Engineer: The target is a DUF1858 domain-containing protein: MAEKIADLNKTLYDLTAEYPELIDALFELGFMGVKNPVMRETHGKQMTVKTGCGHLGLDLKQVAAALRAKGFTVKE

The starting nanobody is: QLQLVESGGGLVQAGGSMRLSCAASGTISDYWVGWHRQAPGKQRELVAKIGGRITIYDDSVKGRFTISRDNTKNTVYLQMNSLKVEDTAVYYCAARLWDALSETYWGQGTQVTVSS

Folding the sequences together gives this model.
């Protein structure tokens, strides 16, 4: 079976292009611009989940846990 | 260009409650929206912010203040309970897109004064 891998070092653009179901999940976790396709193609190419957690003051461990709960293997 | 207008400030006795509102001129669902405050002689500091389902509070207000959002009204609220004299400050609404590259939009500020 194909493994779903959320690589937190990929840009938000690449990650959501590979796994569109992550758009809603990342929005709920505070990455609100990912629902806007223009923002994904601009600002989303300049931010990863990891760097975004640092900028937004979010706990990377909690974000990773939420993605694992959605069936992803998380690469930190 | 997003415009933010605060309301609800004023004078309140210590131990009292007050609710601040921040009305936005447009859709705020894509923004981190929050409250900062500036007491005389101090730097402006974050009080609370909300983005998606995430709320973040400064330790000094946890358990006393609650931030909430009504996206249908483009409005963010700060419910302030158990107010202390040290909560006295000008409170500013701020909105910023989720990334570090967007500018922050600020309201004009509303005075909150807590008397003993």
């Amino acid at each position: 079976m194909a493994e779903k891998i959320a690589d937190l070092n990929k840009t938000l653009y690449d990650l959501t292009a590979e796994y569109p179901e992550l758009i809603d999940a990342l929005f709920e976790l505070g990455f609100m611009g990912v629902k806007n396709p223009v923002m994904r193609e601009t600002h989303g190419k300049q931010m990863t989940v990891k760097t975004g957690c640092g900028h937004l003051g979010l706990d990377l461990k909690q974000v990773a846990a939420a993605l694992r709960a959605k069936g992803f293997t998380v690469k930190e | 260009q997003l415009q933010l207008v605060e309301s609800g400030g004023g004078l309140v006795q210590a131990g009292g409650s007050m609710r601040l509102s921040c009305a936005a001129s447009g859709t705020i669902s894509d923004y981190w929206v929050g409250w900062h405050r500036q007491a005389p002689g101090k730097q402006r500091e974050l009080v609370a912010k909300i983005g998606g389902r995430i709320t973040i509070y400064d330790d000094s207000v946890k358990g006393r203040f609650t931030i909430s959002r009504d996206n249908t009204k483009n409005t963010v609220y700060l419910q302030m309970n158990s107010l202390k004299v040290e909560d006295t400050a000008v409170y500013y609404c701020a909105a910023r897109l989720w990334d570090a590259l967007s500018e922050t939009y600020w309201g004009q500020g509303t005075q909150v004064t807590v008397s003993s």

Analyst: All the structures and binding effects we discuss are computed, not measured.

Engineer: Numbering each chain sequentially, take G51→A with R53→Y in the binder's CDR2. Claim: this design and the start bind about equally. True or false?

Analyst: False; it is predicted to bind worse. Neither has a reliable pose, so contacts cannot explain why. The start remains our reference.

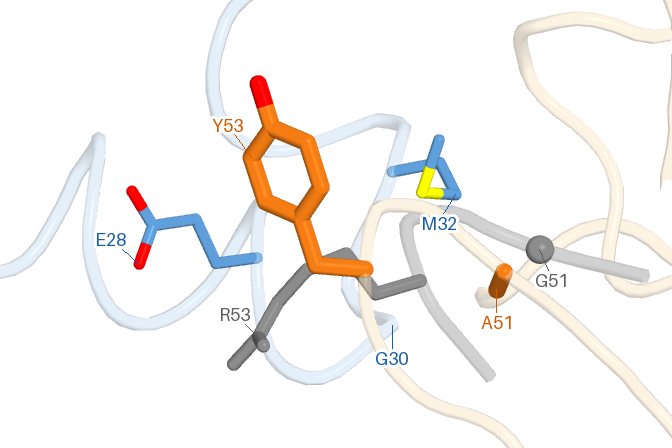
Binder G51→A and R53→Y near target E28, G30 and M32, with old side chains gray, new ones orange and target residues blue. Only one of the repeated predictions is pictured each time, with dashes for its possible hydrogen bonds; the description keeps to bonds found in a majority of the models.

Engineer: If the binder takes G51→Q alone, does binding suffer?

Analyst: Yes, predicted binding suffers. The placement is again too uncertain to interpret, and G51 stays.

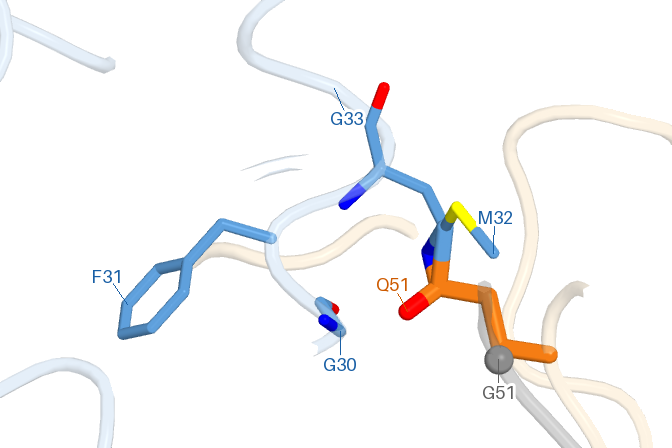
Binder G51→Q with target G30, F31, M32 and G33.

Engineer: Is a design with W98→N in CDR3 worse than the reference?

Analyst: Yes, it is predicted to be worse. A large aromatic side chain becomes small and polar, but without a dependable pose I cannot name any lost contact.

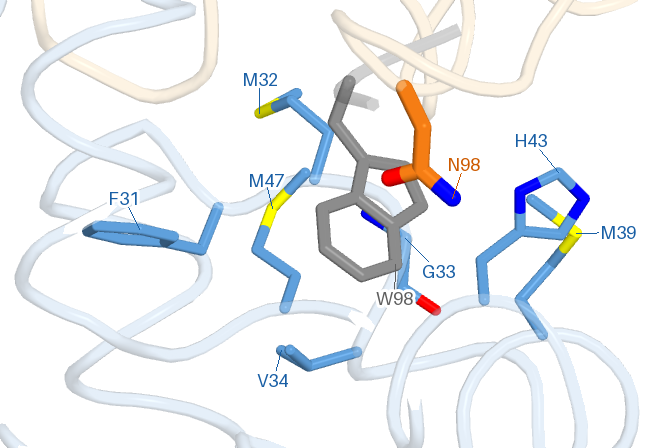
Binder W98→N amid target residues including F31, M32, H43 and M47.

Engineer: Claim: W32→F in CDR1 leaves binding about the same. True or false?

Analyst: False; modelled binding weakens. Phenylalanine is smaller and lacks tryptophan's ring NH, though the uncertain structures cannot show whether either difference matters.

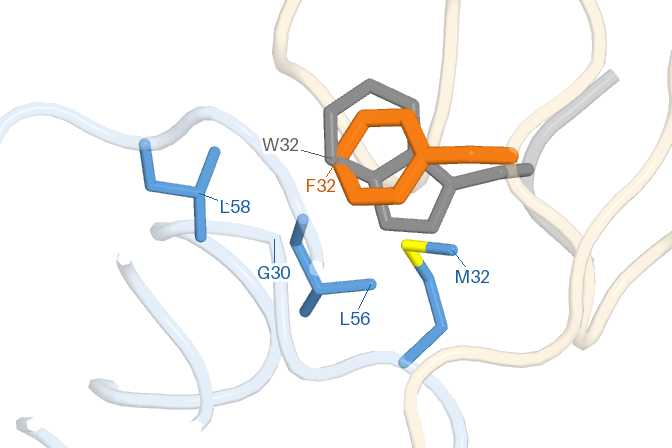
Binder W32→F with target G30, M32, L56 and L58.

Engineer: Would D30→E in CDR1 hurt binding?

Analyst: No, predicted binding improves, and this becomes the reference. There is now a credible pose, with binder E30 brushing target M32, G33, N36 and M39. Glutamate keeps the charge and adds a methylene, so extra reach may help, although the aspartate has no reliable contacts to compare.

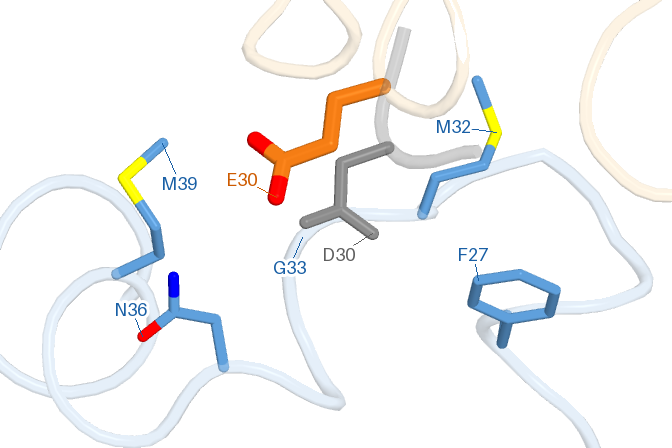
Binder D30→E with target F27, M32, G33, N36 and M39.

Engineer: Is a design with G51→I in CDR2 worse than this new reference?

Analyst: Yes, far worse in the prediction. Binder G51 lightly touches target E28, G30 and M32, while isoleucine leaves the pose unresolved. Along with the alanine and glutamine designs, this suggests little room for a side chain.

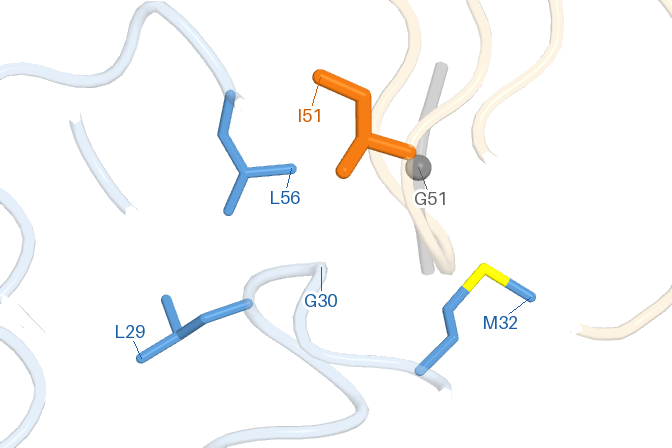
Binder G51→I with target L29, G30, M32 and L56.

Engineer: Claim: a design with S29→L in CDR1 and I54→V in CDR2 matches the reference. True or false?

Analyst: False; it is predicted to bind better, and both mutations carry forward. Binder S29 grazes target M32, and leucine also grazes target F27, plausibly suiting those hydrophobic neighbours. Binder V54 rests against target L29, as isoleucine does, while binder W98 loses its packing with target M39. Neither mutation can be credited alone.

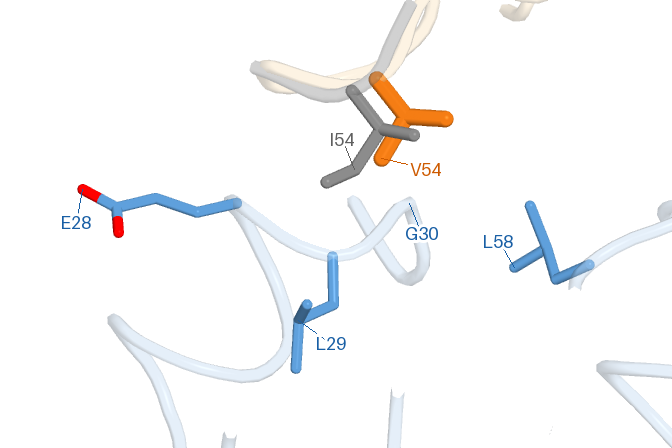
Binder I54→V with target E28, L29, G30 and L58.

Engineer: If CDR3 takes L97→S and D99→Q, does binding suffer?

Analyst: Yes, computed binding drops sharply. In the reference, binder L97 lies against target M39, and binder D99 hydrogen-bonds to target H43 while packing with H43 and M47. The new design has no trustworthy pose. Losing either the hydrophobic contact or the carboxylate could be responsible.

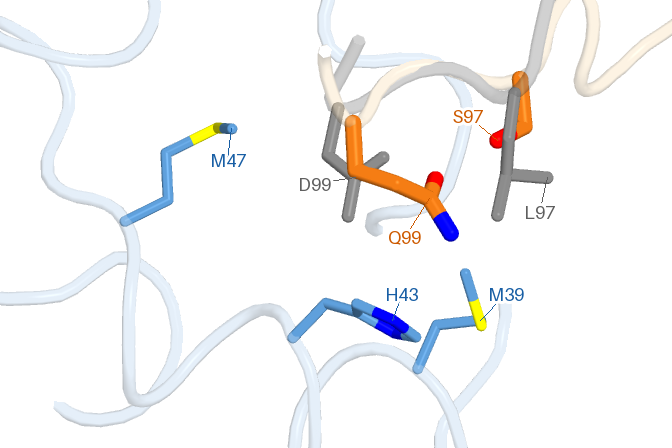
Binder L97→S and D99→Q with target M39, H43 and M47.

Engineer: Is D99→R with A100→G, in the same loop, worse than the reference?

Analyst: Yes, it is predicted to be much worse, with no clear placement. A long cation replaces the short acid bonded to target H43, and glycine removes the methyl from a residue that skims target H55 and L56. Charge, bulk or added flexibility might each contribute.

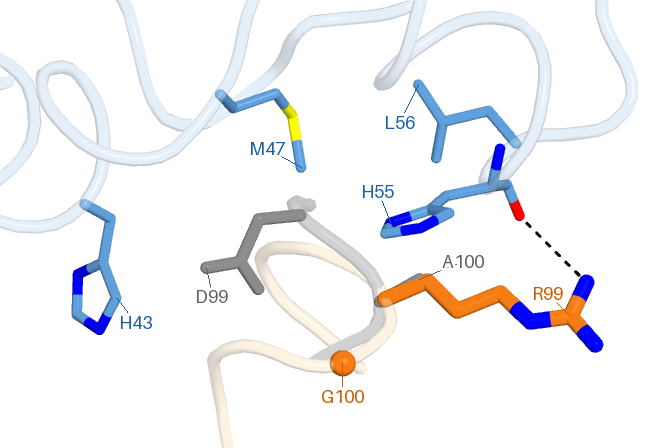
Binder D99→R and A100→G with target H43, M47, H55 and L56.

Engineer: Claim: R53→G in CDR2 makes little difference to binding. True or false?

Analyst: False; predicted binding improves, giving a new reference. Binder R53 has packing, a salt bridge and a backbone-to-backbone hydrogen bond with target E28. Glycine gives up the first two, keeps the third and adds another hydrogen bond from its backbone to E28. Binder A100 also gains a backbone hydrogen bond to target H55. Perhaps glycine lets the binder settle into a fit worth more than the salt bridge.

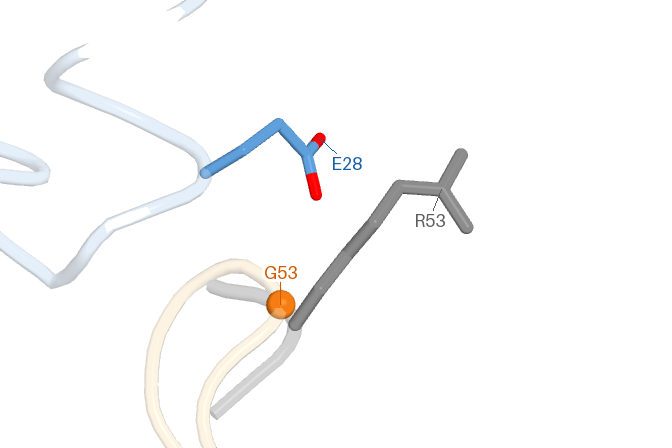
Binder R53→G with target E28.

Engineer: Would binding suffer with D99→W in CDR3?

Analyst: Yes, severely, according to the prediction. Tryptophan retains the packing against target H43 and the backbone hydrogen bond to target H55, but loses the hydrogen bond to H43. Binder E30, W98 and A100 also lose packing with target N36, F31 and H55, respectively. A new hydrogen bond from binder W32 to the target's G30 backbone apparently cannot compensate. As in the glutamine and arginine designs, a short acid seems better suited here.

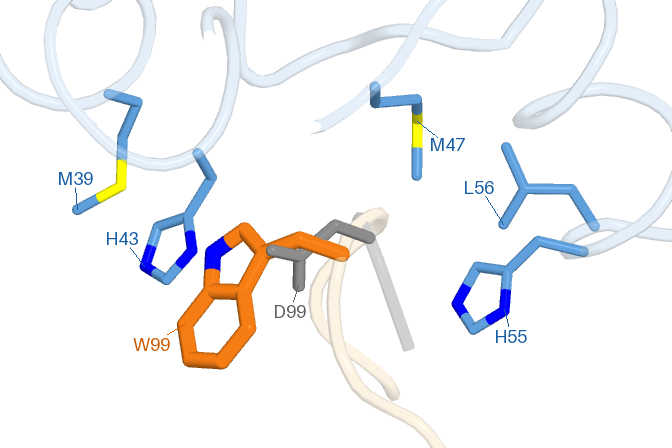
Binder D99→W with target M39, H43, M47, H55 and L56.

Engineer: With G53 now in the binder, is G51→I worse than the reference?

Analyst: Yes, modelled binding is again far worse. Glycine's faint contacts with target G30 and M32 give way to an uncertain pose. Removing the nearby arginine does not seem to make room for isoleucine.

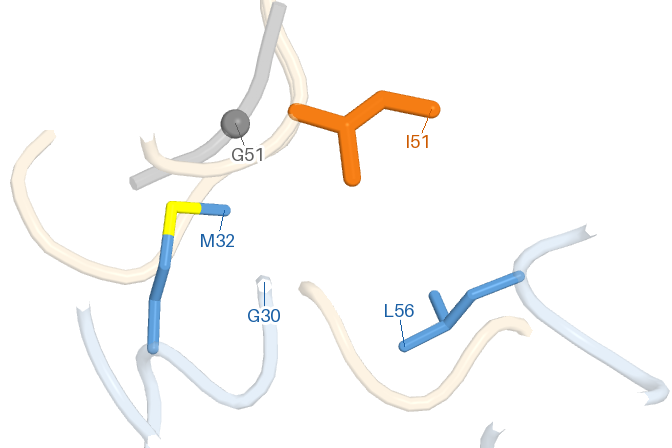
Binder G51→I with target G30, M32 and L56.

Engineer: Claim: a design with Y31→D in CDR1 and D99→E in CDR3 binds about as well as the reference. True or false?

Analyst: False; it is predicted to bind far worse and cannot be placed reliably. In the reference, binder Y31 only brushes target M32, while binder D99 bonds to target H43 and H55. Glutamate may be too long despite keeping the charge, but replacing tyrosine with an acid could also be responsible.

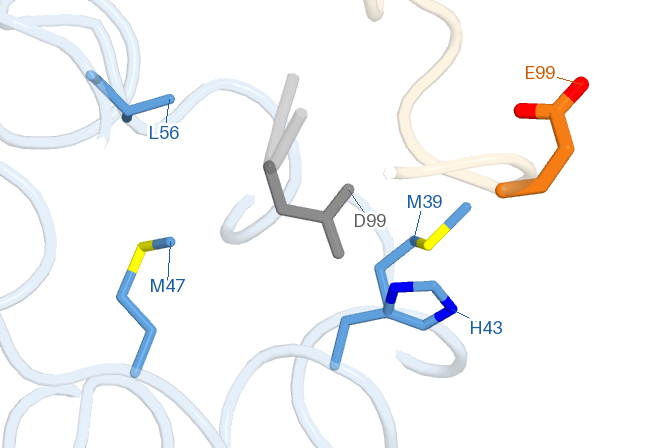
Binder D99→E, laid onto the earlier design's pose, with target M39, H43, M47 and L56.

Engineer: If V54→L in CDR2 comes with L97→S in CDR3, does binding suffer?

Analyst: Yes, expected binding falls steeply. Binder position 54 still packs against target L29, while binder position 97 trades light contacts with target M39 and H43 for one with L56. Binder D99 loses its packing with target H43 and its backbone bond to H55, and binder E30 loses packing with target N36, although binder W32 gains a hydrogen bond to the target's G30 backbone. Both designs containing L97→S fare badly, hinting that leucine supports CDR3, but neither isolates it.

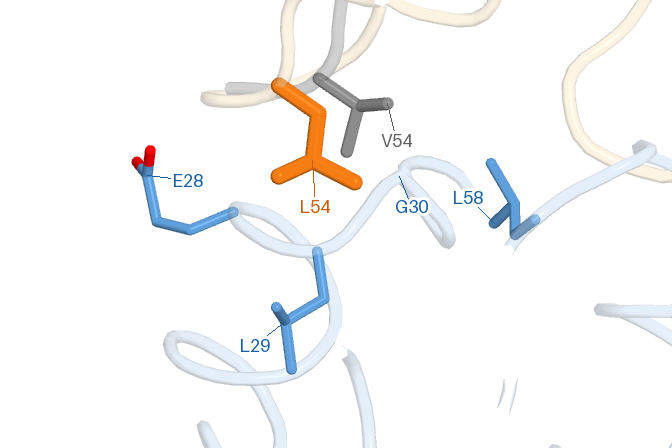
Binder V54→L with target E28, L29, G30 and L58.

Engineer: Is a design with W32→M in CDR1 worse than the reference?

Analyst: Yes, it is predicted to be far worse. Binder W32 lies against target G30, M32 and L58, whereas methionine yields no convincing pose. Given the phenylalanine result, this patch probably favors tryptophan's broad ring over hydrophobicity alone.

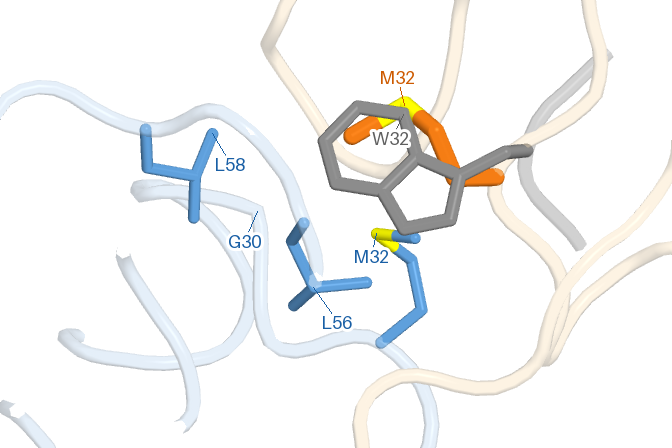
Binder W32→M with target G30, M32, L56 and L58.

Engineer: Claim: G52→H in CDR2 leaves binding about unchanged. True or false?

Analyst: False; computed binding is much weaker. Binder G52 just reaches target F27, E28 and M32, and with histidine the placement becomes uncertain. The ring may crowd that surface or distort the loop.

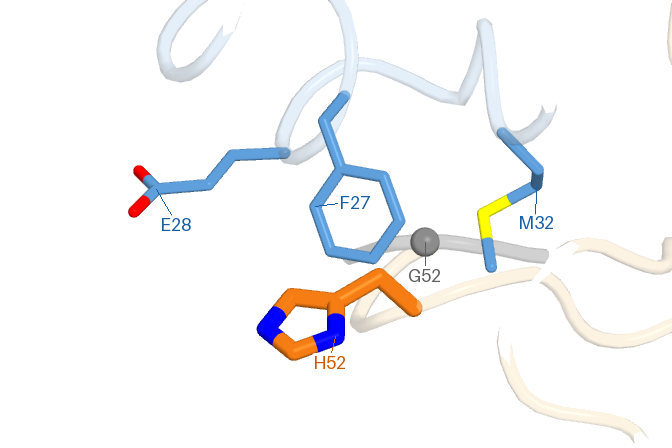
Binder G52→H with target F27, E28 and M32.

Engineer: Which design is best overall?

Analyst: The one carrying S29→L, D30→E, R53→G and I54→V. It has a confidently modelled interface and is predicted to bind far better than the start: QLQLVESGGGLVQAGGSMRLSCAASGTILEYWVGWHRQAPGKQRELVAKIGGGVTIYDDSVKGRFTISRDNTKNTVYLQMNSLKVEDTAVYYCAARLWDALSETYWGQGTQVTVSS

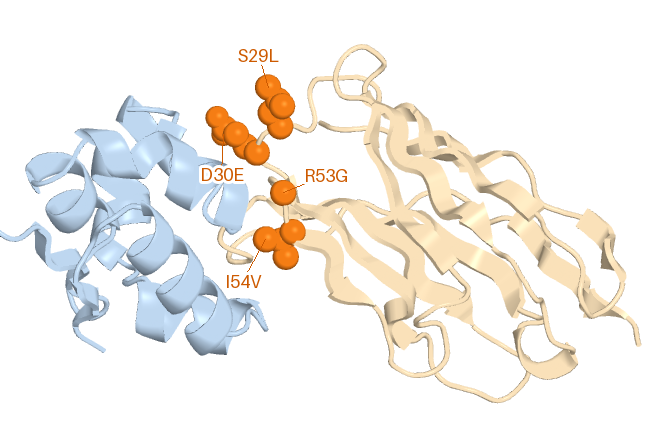
The whole final complex, with the target pale blue, the binder pale orange and side chains that differ from the start as orange spheres.

Engineer: What does this target want from a binder?

Analyst: The predictions favor two large aromatics on its largely hydrophobic surface. Binder W32 covers target G30, M32 and L58, and binder W98 sits against target L12, F31, M32, G33, H43 and M47. Binder V54 adds a compact hydrophobic contact with target L29, though its benefit appears only together with binder L29.

They also favor well-placed polar groups: glutamate at binder 30 to reach target N36, and aspartate at binder 99 to bond with target H43. Backbone hydrogen bonds join binder G53 to target E28, and binder D99 and A100 to target H55.

In CDR2, they favor glycine at 51, 52 and 53, even at the cost of a salt bridge. They argue against adding bulk there, shrinking either tryptophan, enlarging binder D99 and, less certainly, replacing binder L97 with serine.